# Antibody edits against a MIP18 family-like protein from Parvarchaeum

The target was the MIP18 family-like domain-containing protein from Parvarchaeum.

Target sequence: MEIKVKEEDVIKGLKQCYDPEIPANIYDLGLVYKIEINGTEVNIVMTLTSPFCPVTDYLVEDIRGKVMDFSGATKVNIDITFDPPWTKDNMTDEARAELGI

Starting antibody Fv, numbered sequentially along each chain: VH: EVQLQESGPSLVKPSQTLSLTCSVTGDSVSNSHWSWIRKFPGNKLEYMGYISPRGTTLYHPSLKSRISITRDTSKNQHYLQLSSVTTEDTATYYCANIPQFYWGEGTLVTVSA VL: DIVLTQSPATLSVTPGDSVSLSCRASQSVHTDLHWYQQKSHESPRLLIKYASTLQSGIPSRFSGSGSGTDFTLSINSVETEDFGMYFCQQFNFLSSTFGGGTKLEIK

Co-folded model of the target and the binder:
């Protein structure tokens, strides 16, 4: 088994993805609940700031592409959940600083 | 490995509909966003629009009254139709997919009487 | 629409020179900015994705930098095969635009 995919590189890819309404990346917003790496396959459990996001499909494709490009993953599966629901308390200190809060 | 190939007529008369086909191998048309881009004389590129995996389309605002992007998953093809063409639609037309940035070879379409 | 302004329009250089090409966006595109090379009679070839990530198979003399509105493609020690057109593209699933291009030519 060749282990080329590193979690830090997956996170680099996630940090390139931005919420369509909040000007911060999805990782620092606390939208990513779980990252599981199995060889070159990455499974991501995450949420959205709103269940009614009209661009959800496009965001998912953006995440998949950037995670593959930054980590070398050959397959990325994304599971969107709203349990638990996201709140502003999920944000990192970096995101709060970036937003001025 | 994904490969894209454009096909269709190289000459279209003004007021007619330009119709192009993109044939895809190495991936399913229903799995990605499939785009059309054109390059005008003088090297100006214009993003025309795409069709999503769910069949949702997004079009450049200047084209939305004349453009249609559709797909046929059984043939693994997607299509461009541009109605009411003028000589200003003369360009090289490319299909591409848009998170992996693969491009077809392009096909020149001339609009002329 | 987001307008991408590339400068200079034409850049004449001798092989071995190092050059920088500019792309400026009318509003922030974060890092969703990509660079292409297009030689005569060829399709565009992706060089740099997401502002700074080198595409697989592209020589390391190419690099990209920037975020927000101001982006640079750098070519360290230009080779004869590098002459041609260079385009920047912002990609937003709600829209996508291209810059007007920079012609890199031998002089």
């Amino acid at each position: 088994m060749e282990i080329k995919v590193k979690e830090e590189d997956v996170i680099k890819g996630l940090k390139q993805c931005y919420d369509p309404e909040i000007p911060a990346n999805i990782y620092d917003l606390g939208l990513v609940y779980k990252i599981e790496i199995n060889g070159t396959e990455v499974n991501i459990v995450m949420t959205l700031t709103s269940p009614f996001c009209p661009v959800t499909d496009y965001l998912v494709e953006d995440i998949r592409g950037k995670v593959m490009d930054f980590s070398g993953a050959t397959k990325v599966n994304i599971d969107i959940t709203f349990d638990p629901p996201w709140t502003k308390d999920n944000m990192t200190d970096e995101a709060r600083a970036e937003l001025g809060i | 490995e994904v490969q894209l190939q454009e096909s269709g007529p190289s000459l279209v008369k003004p007021s007619q509909t330009l119709s192009l086909t993109c044939s895809v191998t190495g991936d399913s048309v229903s799995n990605s966003h499939w785009s059309w881009i054109r390059k005008f004389p003088g090297n100006k590129l214009e993003y025309m629009g795409y069709i999503s995996p769910r069949g949702t389309t997004l079009y450049h605002p200047s084209l939305k009254s004349r453009i249609s992007i559709t797909r046929d998953t059984s043939k693994n093809q997607h299509y461009l139709q541009l109605s009411s063409v003028t000589t200003e639609d003369t360009a090289t037309y490319y299909c591409a997919n848009i998170p992996q940035f693969y491009w077809g070879e392009g096909t020149l379409v001339t609009v002329s009487a | 629409d987001i307008v991408l302004t590339q400068s200079p329009a034409t850049l004449s250089v001798t092989p071995g020179d190092s050059v920088s090409l500019s792309c400026r966006a009318s509003q922030s595109v974060h890092t969703d900015l990509h660079w292409y090379q297009q030689k005569s009679h060829e399709s565009p070839r992706l060089l740099i994705k997401y502002a700074s990530t080198l595409q697989s198979g592209i020589p390391s003399r190419f690099s990209g930098s920037g975020s927000g509105t101001d982006f640079t493609l750098s070519i360290n020690s230009v080779e004869t095969e590098d002459f041609g057109m260079y385009f920047c593209q912002q990609f937003n699933f709600l829209s996508s635009t291209f810059g007007g291009g920079t012609k890199l030519e031998i002089k």

All structures and binding effects described here were predicted by computation and should not be taken as experimental results.

## The second loops and light CDR3

The first design combined heavy S52R with light T53V, and it came out behind the starting antibody in the prediction. Neither heavy Ser52 nor light Thr53, each in the second loop of its chain, had held a steady contact with the target. The variant could not be placed with confidence, and the contacts offered no explanation.

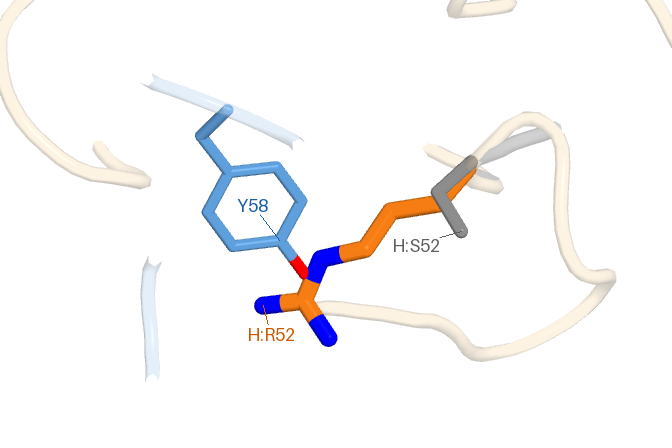
Heavy S52R and target Tyr58 in superimposed designs, with the old side chain in gray, the new one in orange and target residues in blue. Each close-up shows one of several predicted models, with close polar atoms joined by dashes; the text counts only contacts that most of the models share.

Heavy T56N together with light F93S was computed to be strongly unfavorable. Heavy Thr56 had no stable partner at this stage, whereas light Phe93, in CDR3, rested against target Tyr58. A small polar serine could hardly replace that aromatic surface, but with two edits and no reliable pose, the cause remained open.

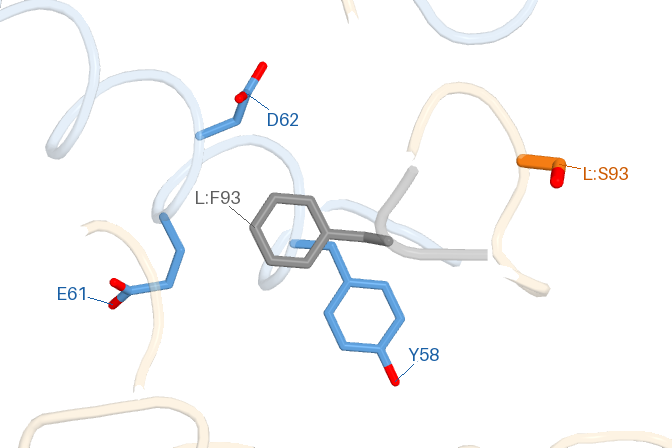
Light F93S with target Tyr58, Glu61 and Asp62, shown with the designs superimposed.

Three edits, heavy N31R, light D32E and light F93L, were jointly expected to reduce affinity, and the starting antibody remained the current lead. Heavy Asn31 had made no lasting contact. Light Asp32 formed a salt bridge with target Lys66 while lying near the like-charged target Asp62, a balance that a longer acid might have upset. Leucine also removed the light Phe93 ring from target Tyr58. The binding mode was too uncertain to separate these possibilities.

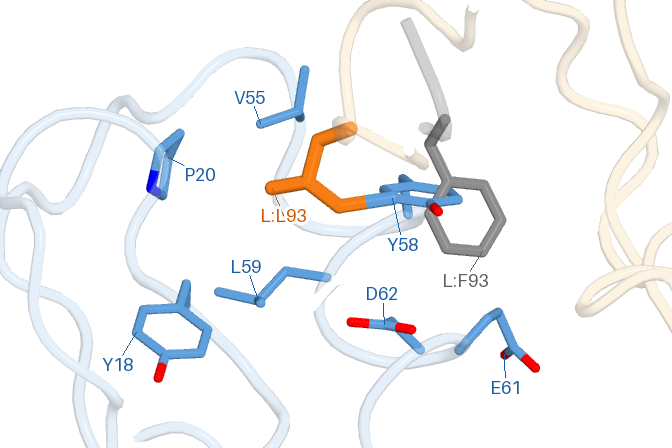
Light F93L among target Tyr18, Pro20, Val55, Tyr58, Leu59, Glu61 and Asp62.

## Heavy CDR1 and the hydrophobic patch

The single edit heavy S32R came out ahead in the prediction and became the current lead. Heavy Ser32, in CDR1, had not engaged the target steadily, and the arginine only grazed target Met68. However, the antibody shifted its pose, and light Tyr50 gained a hydrogen bond to target Asp69. The benefit may therefore have come from reseating the interface. A positive charge was also a plausible match for this acid-rich surface, although the arginine formed no salt bridge.

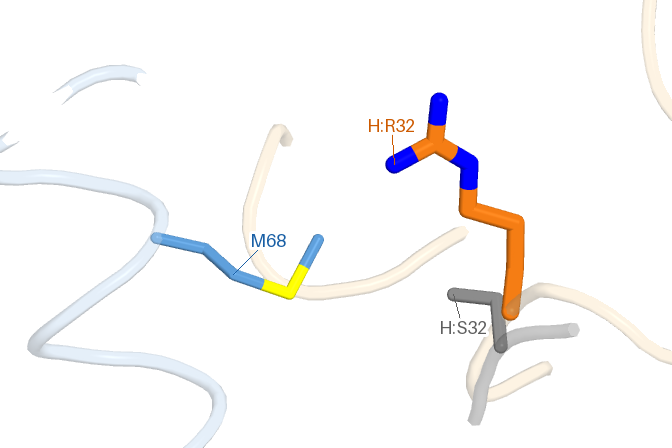
Heavy S32R beside target Met68, shown with the designs superimposed.

Light F91Y and L94F, both in CDR3, were computed to be favorable as a pair and were carried forward. Light residue 91 had no steady target contact with either side chain. Light Leu94 had lain against target Val55 and Tyr58, and phenylalanine kept both while also reaching target Leu59. Elsewhere, heavy Ser52 gained a hydrogen bond to target Glu61. Fuller coverage of the hydrophobic patch was a reasonable explanation, though neither edit was tested alone.

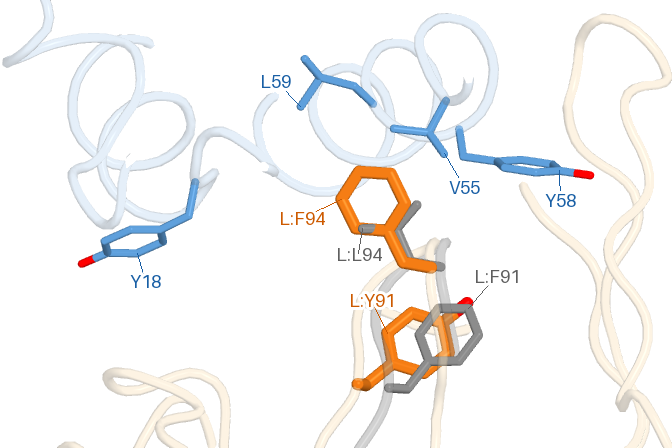
Light L94F and F91Y with target Tyr18, Val55, Tyr58 and Leu59.

## Light CDR1 and CDR2

Light H30K was expected to reduce affinity sharply relative to the current lead. Light His30, in CDR1, had packed against target Tyr18, and with lysine there the model found no dependable arrangement of the complex. In this setting, a flat ring may have supported the pose better than a flexible, charged chain.

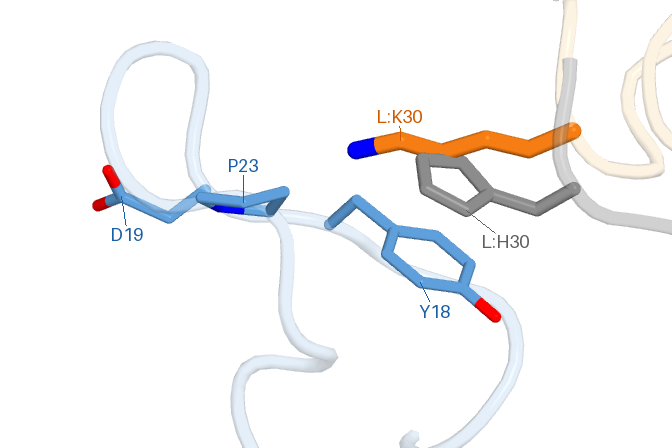
Light H30K near target Tyr18, Asp19 and Pro23.

The design carrying heavy H33S and light Y50W fell far behind in the prediction. Heavy His33 had hydrogen-bonded to both the side chain and backbone of target Glu61 and leaned on target Arg64. Light Tyr50, in CDR2, lay against target Gln16 and Phe70 and hydrogen-bonded to target Asp69. Serine was probably too short to stand in for histidine, and tryptophan added bulk without the tyrosine hydroxyl. Either could have accounted for the poorly defined complex.

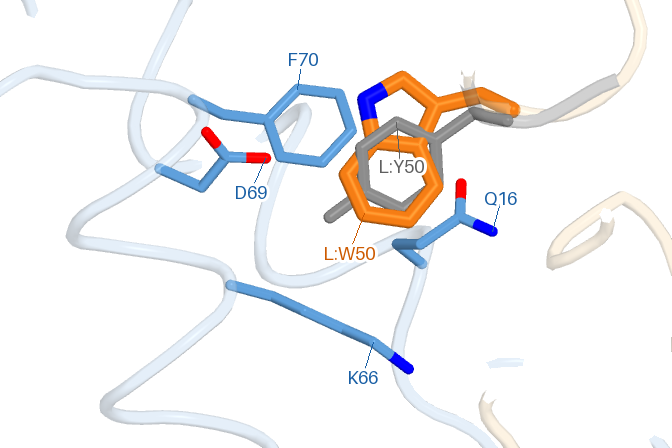
Light Y50W with target Gln16, Lys66, Asp69 and Phe70, shown with the designs superimposed.

Pairing heavy L58G with light Y50F was computed to be highly unfavorable and left the pose unresolved. Glycine removed the heavy Leu58 side chain that had touched target Tyr58. Phenylalanine preserved the ring of light Tyr50 but lacked the hydroxyl to bond with target Asp69. Both replacements of this tyrosine thus suggested that the hydroxyl mattered, although each came with another edit.

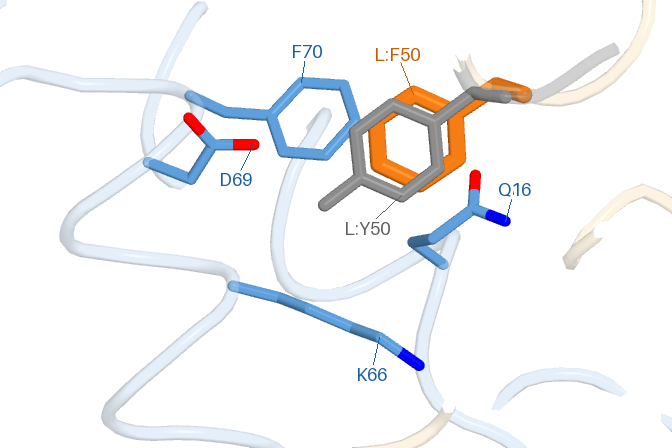
Light Y50F with target Gln16, Lys66, Asp69 and Phe70, shown with the designs superimposed.

On its own, light T31S came out far behind the current lead in the prediction. Light Thr31 had hydrogen-bonded to target Gln16, which the serine merely brushed, and light Phe93 also lost its contact with target Gly65. Since both side chains carry a hydroxyl, the methyl branch of threonine probably helped hold that group in position.

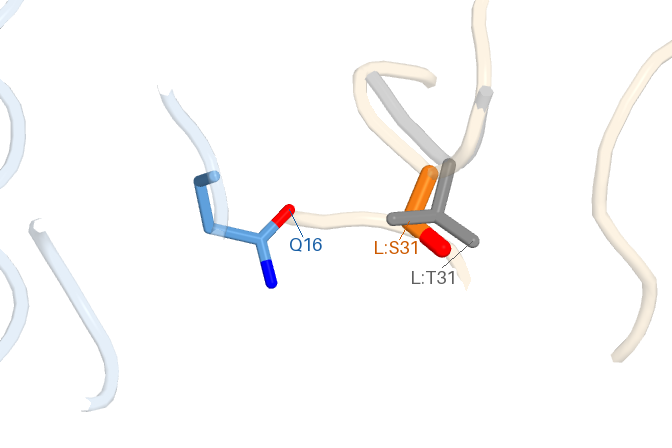
Light T31S next to target Gln16.

## Heavy CDR2 and CDR3 along the target helix

Heavy T57S, L58F and P99S were together expected to reduce affinity substantially. In CDR2, heavy Thr57 had skimmed target Tyr58, while heavy Leu58 packed against it. In CDR3, heavy Pro99 sat on target Gly65 and Asp69. The edits reshaped the contact with the tyrosine and exchanged a nonpolar ring for a small polar group, but no trustworthy pose emerged to show which mattered.

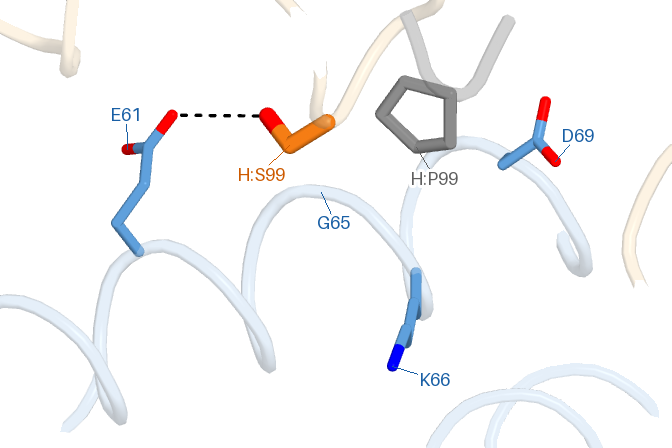
Heavy P99S with target Glu61, Gly65, Lys66 and Asp69.

Heavy T56N, now tested alone, was computed to be strongly unfavorable. In the current lead, heavy Thr56 had come to rest against target Tyr58 and Glu61. The asparagine variant could not be positioned reliably, perhaps because a polar amide suited the neighboring aromatic ring less well than a compact, methyl-bearing side chain.

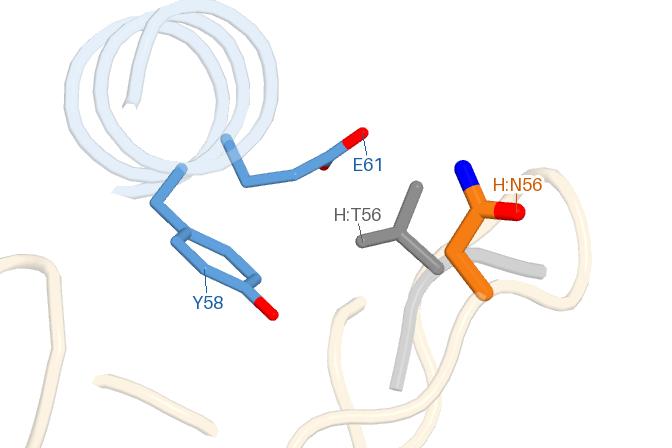
Heavy T56N with target Tyr58 and Glu61, shown with the designs superimposed.

With heavy P53L, light K49R and light F93W, the design came out far behind in the prediction. Heavy Pro53 had contacted target Arg64, the framework residue light Lys49 had formed a salt bridge with target Asp69, and light Phe93 had lain along target Glu61, Asp62 and Gly65. All three replacements were larger, so crowding was conceivable, but the uncertain structure could not confirm it.

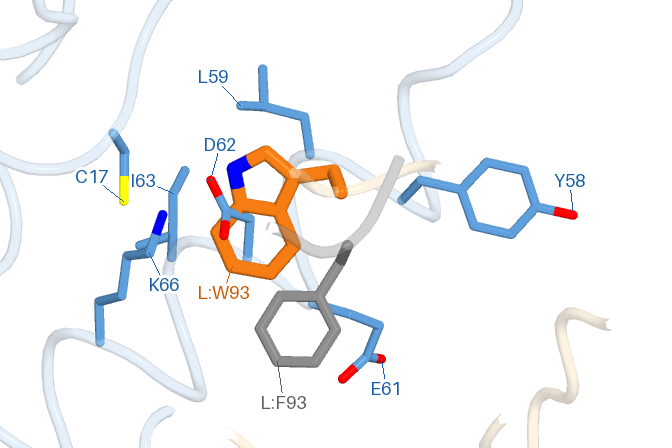
Light F93W with target Tyr58, Leu59, Glu61, Asp62 and Lys66, shown with the designs superimposed.

Combining heavy T56N with the reversion light F94L was expected to reduce affinity greatly. The pose moved, heavy Asn56 held neither of the threonine's contacts, and light Leu94 kept target Tyr58 but lost target Val55 and Leu59. Heavy Pro53 and Arg54 both left target Arg64. A salt bridge from heavy Arg54 to target Asp57 and packing of light Phe93 on target Tyr58 appeared, evidently without compensating. Because heavy T56N had already fared very poorly alone, the cost of the reversion was unclear.

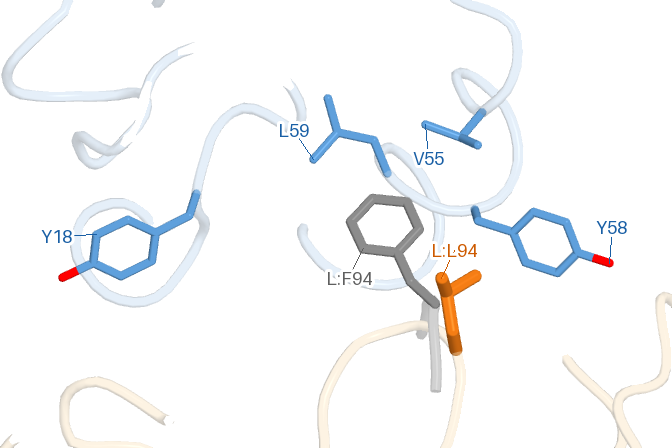
Light F94L with target Tyr18, Val55, Tyr58 and Leu59.

Heavy P99F, heavy Q100R and light H30K together came out ahead in the prediction, and this design became the current lead. In a shifted pose, heavy Phe99 packed against target Tyr58, Glu61 and Asp62, where the proline had met target Gly65 and Asp69. Heavy Gln100 had made only glancing contact with target Met68 and Asp69. The arginine lay against the methionine, formed a salt bridge with the aspartate and hydrogen-bonded to the backbone of target Gly65.

Heavy Arg32 also settled against target Glu61 and Arg64, while heavy Ser52 and Pro53 lost their respective contacts with those residues. The richer CDR3 contacts plausibly outweighed these losses and the placement of both arginines near the positive target Arg64, although no edit could be credited individually. Light Lys30 packed on target Tyr18 as the histidine had, so its earlier penalty apparently depended on context.

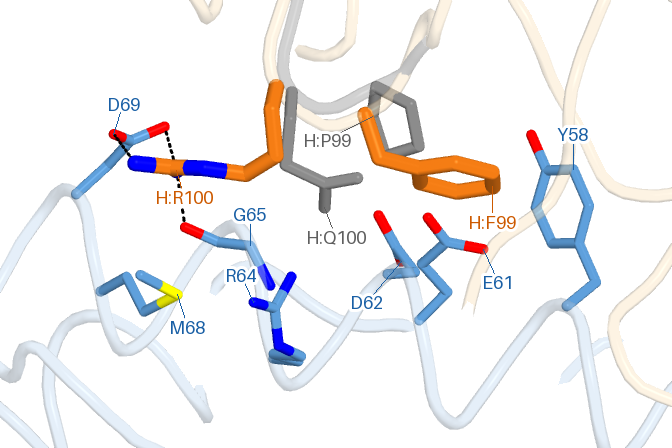
Heavy P99F and Q100R with target Tyr58, Glu61, Asp62, Arg64, Gly65, Met68 and Asp69, shown with the designs superimposed.

Heavy N97K, light K30S and light F93V were computed to be very unfavorable in combination. Heavy Asn97 had hydrogen-bonded to target Glu61, and light Lys30 had rested on target Tyr18. Light Phe93 had by then spread across target Asp19, Pro20, Val55, Tyr58 and Leu59. The smaller light-chain residues probably covered less surface, and lysine may have been too long for the asparagine's site despite its complementary charge. No convincing pose was obtained.

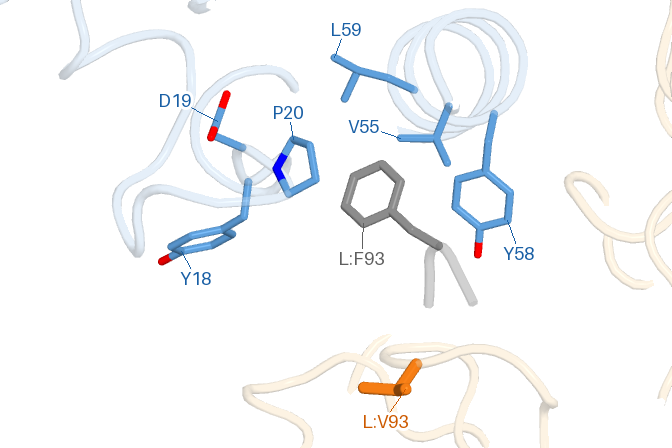
Light F93V with target Tyr18, Asp19, Pro20, Val55, Tyr58 and Leu59, shown with the designs superimposed.

## The assembled interface

The best design overall carried heavy S32R, P99F and Q100R with light H30K, F91Y and L94F. It came out far ahead of the starting antibody in the prediction, with a confidently modelled interface.

Its sequence: VH: EVQLQESGPSLVKPSQTLSLTCSVTGDSVSNRHWSWIRKFPGNKLEYMGYISPRGTTLYHPSLKSRISITRDTSKNQHYLQLSSVTTEDTATYYCANIFRFYWGEGTLVTVSA VL: DIVLTQSPATLSVTPGDSVSLSCRASQSVKTDLHWYQQKSHESPRLLIKYASTLQSGIPSRFSGSGSGTDFTLSINSVETEDFGMYFCQQYNFFSSTFGGGTKLEIK

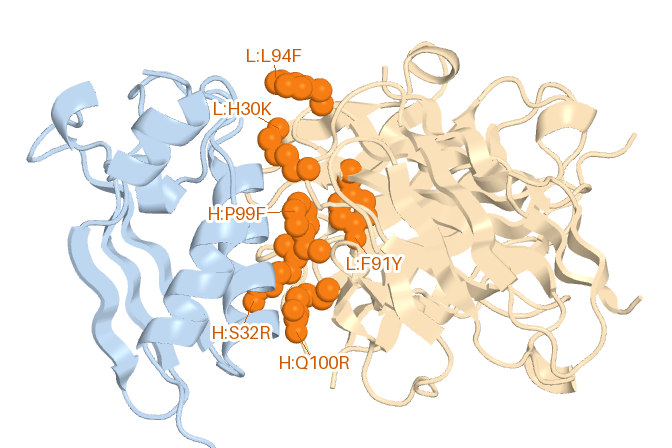
The final complex, with the target in pale blue, the binder in pale orange and side chains that differ from the start as orange spheres.

The predictions favored aromatic side chains around target Tyr58, supplied by heavy Tyr50, heavy Phe99 and light Phe93, the last also covering target Pro20, Val55 and Leu59. They favored complementary charges along the helix: heavy Arg54 for target Asp57, heavy Arg100 and light Lys49 for target Asp69, and light Asp32 for target Lys66. Hydrogen bonds completed the interface, from heavy His33 and Asn97 to target Glu61, light Thr31 to target Gln16, and light Tyr50 to target Asp69.

The clearest edits to avoid were light T31S and heavy T56N, each strongly unfavorable alone in the computed pose where it was tested. Light H30K was tolerated only alongside the heavy CDR3 edits. Every design that replaced light Phe93 or Tyr50 also came out behind, though always with other edits present, so the predictions favored keeping both rings.